The binder covers a mostly helical surface of an anti-sigma factor antagonist from Streptomycetaceae. Leucine and isoleucine side chains give this surface a nonpolar middle, with serine, threonine and charged residues around it.

Target sequence: MTQISPSHIDPSSRATLTTARIGSVLVLRLAGELDLASGTILDEASATDASMIVFDLSRLDFCDSTGLNILLRLRLDAERRGIPVHVAAAPRQVARLLEITGAAQIFPMHDSVETAMSTLSGEQG

Starting binder: NFKRERIKELLEEAKKLSKDDEHAQILVSIATKAFEKEEKEGDFSDADFDALIEFLENLLEELKNN

Co-folded model of the target and the binder:
Amino acid sequence: MTQISPSHIDPSSRATLTTARIGSVLVLRLAGELDLASGTILDEASATDASMIVFDLSRLDFCDSTGLNILLRLRLDAERRGIPVHVAAAPRQVARLLEITGAAQIFPMHDSVETAMSTLSGEQG
Amino acid sequence: NFKRERIKELLEEAKKLSKDDEHAQILVSIATKAFEKEEKEGDFSDADFDALIEFLENLLEELKNN
């Protein structure tokens, strides 16, 4: 069965990515379940220049090693280009996964996208 | 706790399989450090152990497919 054809794909079982630019900040809102299809989305985001990238996880229902690998890969790529990567609004169970895997040590974590963005202006949230 | 022993085994295997993968090395390193902290403080719930096991098993599967 071809899953790349645009017919009746169950969107609730897939991760979606919505991108928004707020000034020089690129906000990547991840929703649903992060999987292999999200890797190509991050490739597109990594080609974009920005002063900061913020992962908005407020709509993320599930994250596993595949999802965390994707986030880390983008962080490493962005870091080599001098672009900091922050995480915002992770639901409690996702935030706990980031803690137990140790990822919270390498992603600055914030309660909201707005708080993350305040770090660029020197304002603390 | 047999889940703690499973995690140790998974971390050791992931360490071996990640030698040629920079970002996997980082994931293994930070997970090892987080688990060492858990062994000292004992703050993981049963669900936390299950989540870490599943995370490591998936990582190993990805590394074996490279």

All structures and effects on binding described here are computed, and none comes from a laboratory measurement.

The binder starts out using its second and third helices and the loop between them. Helix 2 lays I26, L27 and I30 against target residues including L68, L72, L76 and I106. From helix 3, F55 reaches target L68 and T101, while D48 forms a salt bridge with target R96. Each candidate carries substitutions in the binder and is compared with the parent sequence, meaning the best design up to that point.

The first candidate is D43Q + F55T. Loop residue D43 only grazes target R96, whereas F55 packs against target D64, S65, L68 and T101. Predicted affinity decreases. Q43 still grazes R96, but T55 keeps only S65. Threonine probably cannot fill the space the ring leaves, although the two substitutions are not tested separately.

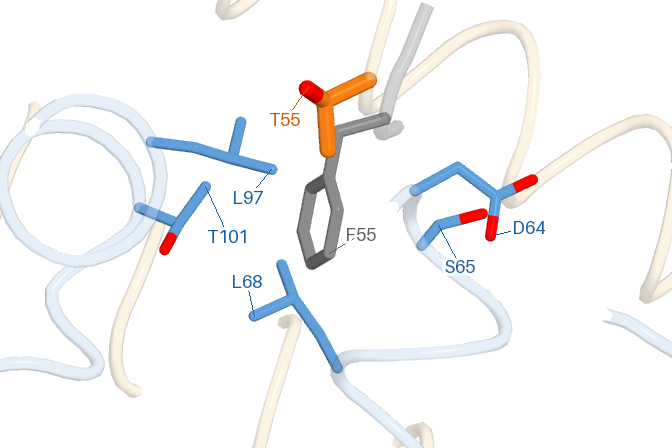
F55T beside target D64, S65, L68, L97 and T101, with the old side chain gray, the new one orange and target residues blue. These views use one predicted model apiece and draw its polar contacts as dashes; some don't hold up in repeat predictions, and the text doesn't count them.

Next comes I30Y + L52T. I30 rests on target G102, A103 and I106, and L52 in helix 3 lightly touches target I100 and T101. The pair lowers predicted affinity. Y30 trades A103 for Q105, and T52 brushes only I100. Binder E62 gains a salt bridge to target R73, but binder I26 and L27 lose packing on target leucines, suggesting that helix 2 sits less snugly.

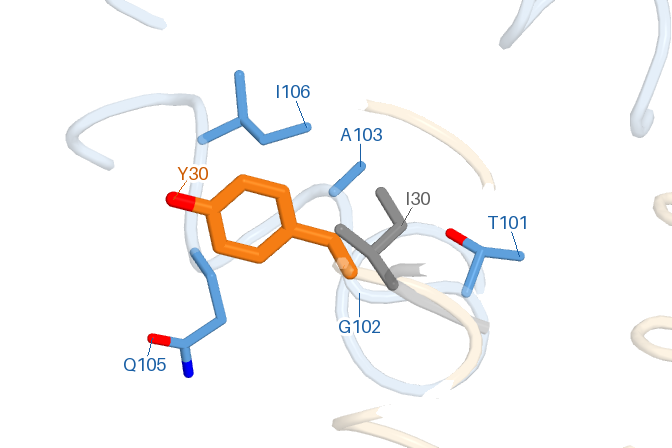
I30Y with target T101, G102, A103, Q105 and I106.

I30N + E38H changes the same isoleucine along with E38, a helix 2 residue with no steady target contact. Predicted affinity increases, and this becomes the parent sequence. N30 packs on target G102, and H38 reaches target E99. Binder I26 moves from target L72 and L76 to I106, and binder E22 loses its salt bridge to target R80. Removing a negative charge near E99 plausibly helps, but neither substitution can take the credit alone.

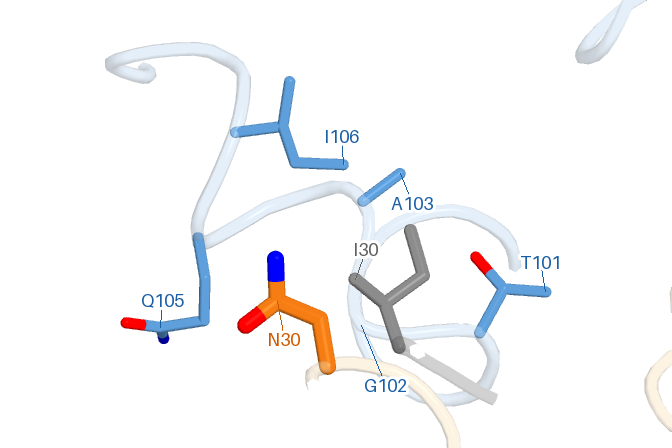
I30N with target T101, G102, A103, Q105 and I106.

D43E lengthens a loop residue that now makes a backbone hydrogen bond with target R96. Predicted affinity decreases sharply. The bond survives, as does the negative charge, while binder L52 loses its packing on target T101. The contacts do not readily explain so large an effect.

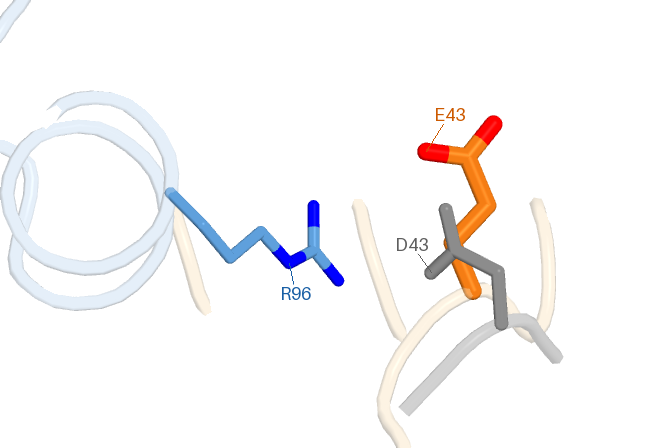
D43E next to target R96.

In A34D + L52G, the helix 2 alanine lies lightly against target E99 through G102, and the leucine packs on target T101. There is a large decrease in predicted affinity, and the binder cannot be placed with confidence. Aspartate may crowd a close approach and bring like charge toward E99, while glycine removes packing and tends to weaken a helix. Either could be responsible.

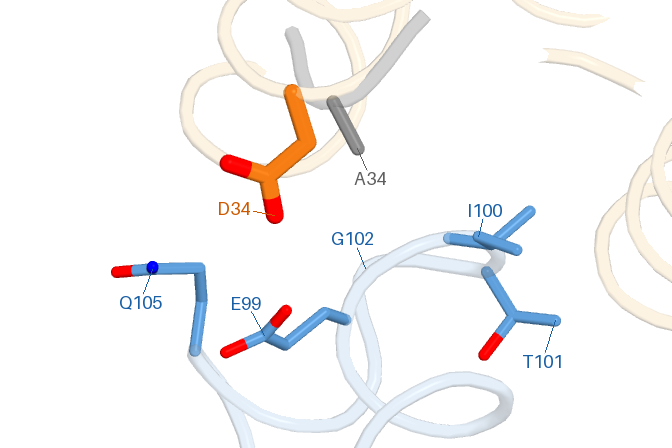
A34D with target E99, I100, T101, G102 and Q105.

D43R + E62L replaces the aspartate bonded to target R96 and a helix 3 glutamate that just reaches target R73. Predicted affinity falls steeply. R43 puts positive charge close to R96, and binder D48 stops packing on that arginine, while L62 only skims target R73 and L76. Repulsion may contribute, but charge cannot be the whole story at position 43, since glutamate also fares badly.

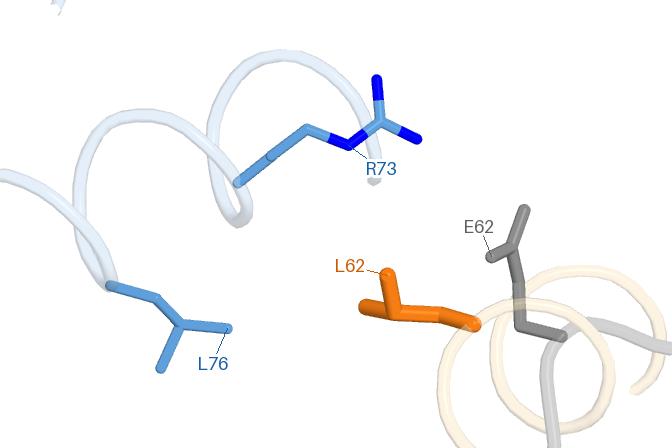
E62L near target R73 and L76.

A51G removes a helix 3 methyl group that lightly touches target L97 and I100. The result is a decrease in predicted affinity. G51 no longer reaches L97, and binder I26 loses target I106. The methyl probably supplies both a little packing and some helix stability.

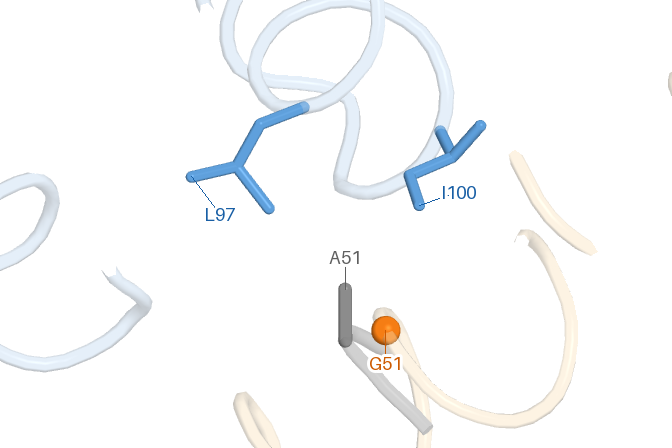
A51G facing target L97 and I100.

A51L puts a larger side chain at the same light contact with target L97 and I100. Here predicted affinity decreases greatly. L51 packs on target R96, L97 and I100, and binder H23 gains target R73, but the neighboring L52 loses target T101. The space seems sized for alanine, so extra bulk may shift the helix even as it adds contacts.

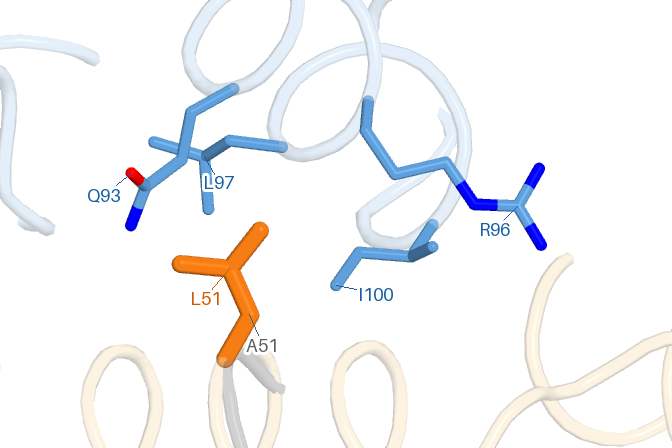
A51L with target Q93, R96, L97 and I100, the old binder overlaid on the new pose.

H38K exchanges the histidine that packs on target E99 for lysine. Predicted affinity drops by a wide margin. K38 forms a salt bridge with E99, but also comes close to target R96, and binder D48 loses its packing there. With opposite charges so near each other on the target, a mostly neutral histidine may suit this spot better than either lysine or the original glutamate.

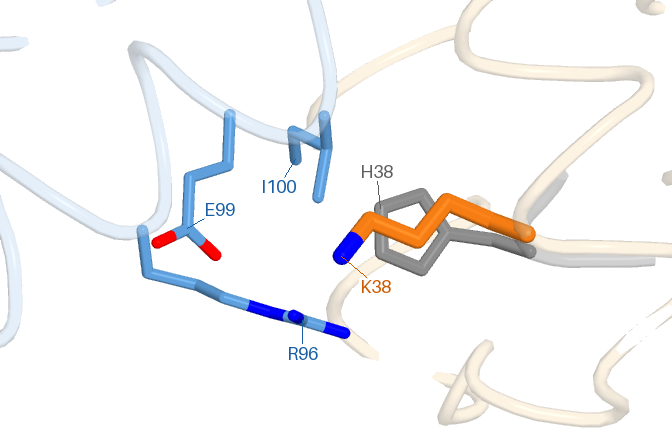
H38K with target R96, E99 and I100.

H38W + D48I alters that histidine together with the aspartate that salt-bridges target R96 and packs on R96 and I100. A large loss of predicted affinity follows, with no reliable binding arrangement. Isoleucine cannot pair with an arginine's charge, and tryptophan may be too bulky beside target E99, but their shares of the loss are unknown.

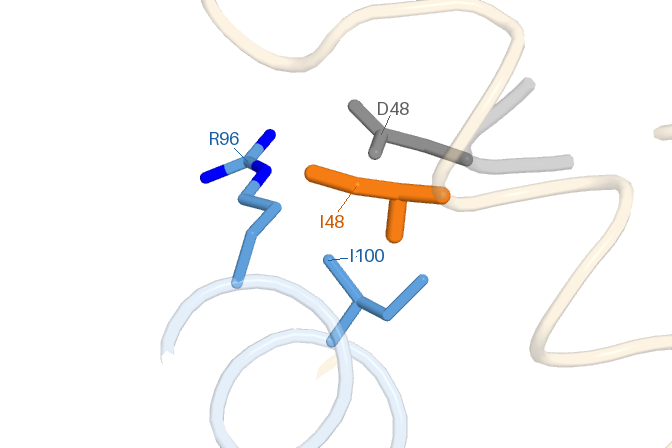
D48I near target R96 and I100, with the variant overlaid on the earlier design's pose.

H23M + D48R combines a change to the same aspartate with one in helix 2, where H23 packs on target L76. Predicted affinity again decreases heavily, and the model settles on no dependable placement. Arginine at 48 would face another arginine. Both candidates that give up D48 fare badly, which points to its salt bridge, though each carries a second substitution.

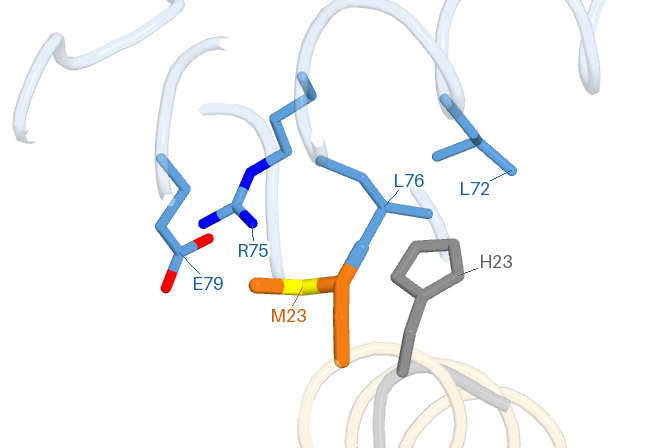
H23M with target L72, R75, L76 and E79.

F55Y adds a hydroxyl to the ring that, in this parent, packs on target S65, L68, L72 and T101. Predicted affinity goes down. Y55 keeps the other partners but loses L72, and binder I26 parts from target I106. A polar tip is probably unwelcome among the leucines.

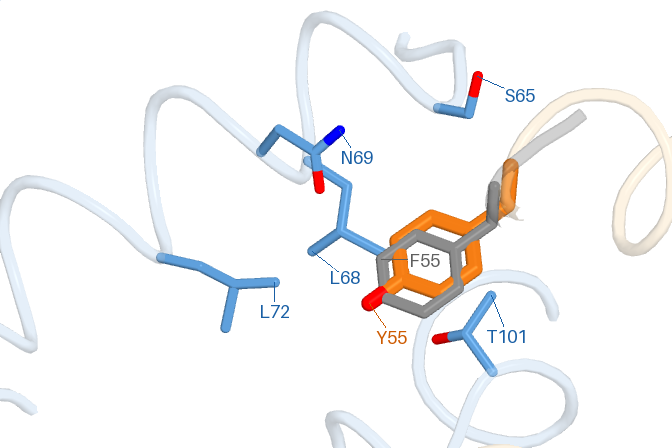
F55Y among target S65, L68, N69, L72 and T101.

A51K + L52E places charges at neighboring positions, where alanine brushes target L97 and I100 and leucine packs on target T101. The decrease in predicted affinity is large, and no trustworthy complex emerges. Burying charges against this largely nonpolar stretch is likely costly, and lysine may also be too big for position 51.

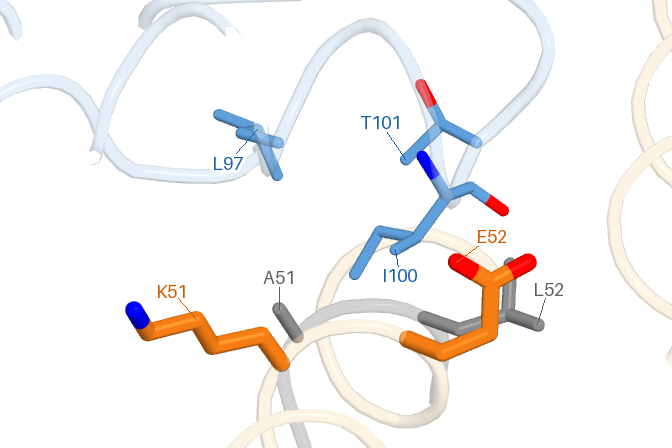
A51K + L52E by target L97, I100 and T101, with the variant overlaid on the earlier design's pose.

E54D shortens a helix 3 side chain that makes only glancing contact with target D64 and S65. Predicted affinity increases, so the substitution joins I30N + E38H in the parent sequence. D54 packs against S65 and forms a hydrogen bond with it. The shorter side chain apparently holds its carboxylate at a better distance from the serine, with less flexibility to give up on binding.

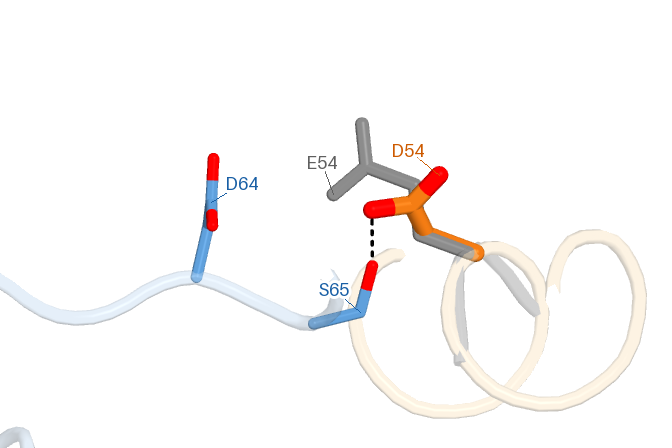
E54D beside target D64 and S65.

D21S + F55H changes a loop residue with no steady target contact and the ring that packs on target S65, L68, L72 and T101. This candidate shows a decrease in predicted affinity. S21 also stays clear of the target. H55 loses both leucines, and binder D54 loses its hold on S65. The smaller, more polar ring is the likelier cause, in keeping with the threonine and tyrosine results.

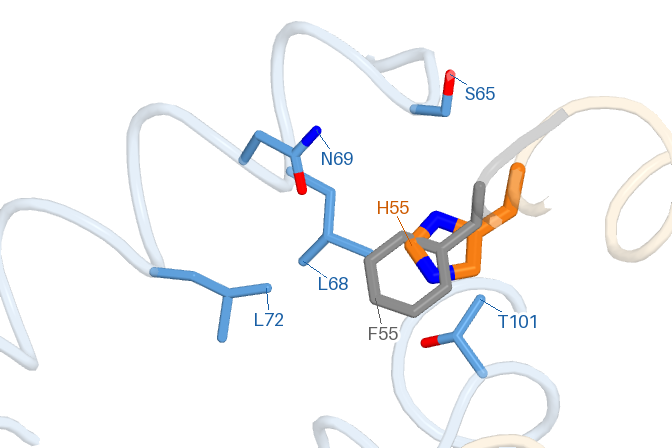
F55H among target S65, L68, N69, L72 and T101.

H23N + E62N replaces the histidine on target L76 and the glutamate that grazes target N69 and R73. Predicted affinity decreases. N23 hydrogen-bonds to target N69 and packs on L72, and N62 hydrogen-bonds to target T66. Helix 2 gains further packing, but binder L52 loses target T101 and binder D54 loses target S65. The new bonds appear to come at the expense of how helix 3 is seated.

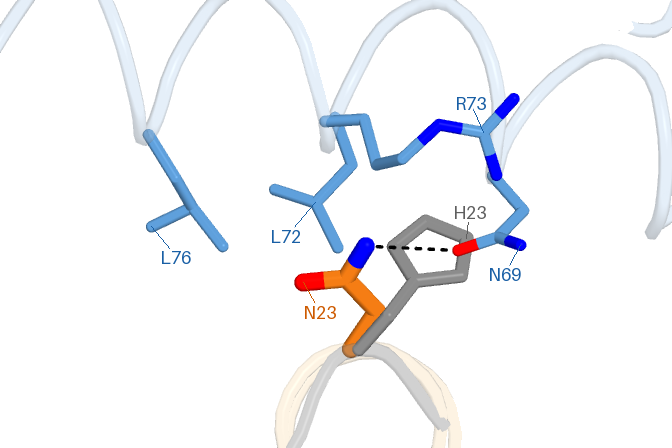
H23N with target N69, L72, R73 and L76, the old binder overlaid on the new pose.

The best design overall carries I30N + E38H + E54D. Its predicted affinity is far higher than that of the starting binder, and its interface is modelled with confidence.

Final binder: NFKRERIKELLEEAKKLSKDDEHAQILVSNATKAFEKHEKEGDFSDADFDALIDFLENLLEELKNN

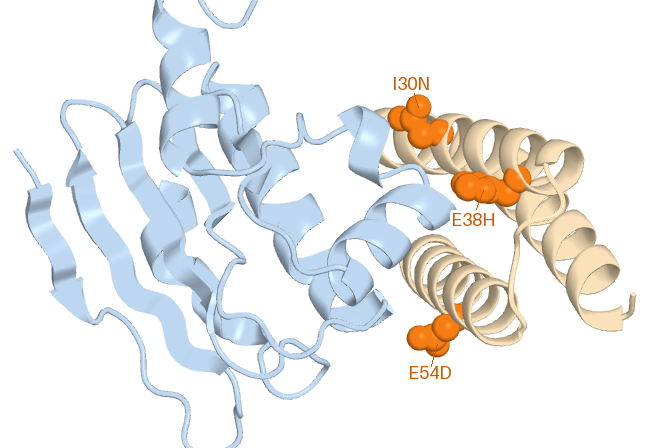
The whole final complex, with the target pale blue, the binder pale orange and the side chains that differ from the start as orange spheres.

Against this target, the predictions favor a closely fitted nonpolar center. Binder position 55 does best as phenylalanine, reaching target L68 and L72, position 51 as a small alanine, and position 52 as leucine on target T101. In the final binder, H23, I26, L27 and F44 extend the packing to target L76, I106, L72 and I100, respectively, and A34 remains small and uncharged.

Around that center, the predictions favor polar side chains of particular length and charge. These are binder D43 and D48 at target R96, and binder D54 at target S65, where N58 also makes a hydrogen bond. Binder N30 at target G102 and H38 at target E99 are favored as a pair, with K37 supplying a salt bridge to E99. The modelled results argue against positive charge near target R96, glutamate at binder position 43, polar replacements for F55, and glycine or charges at 51 and 52. They also argue against extra bulk at 51, even when it adds contacts.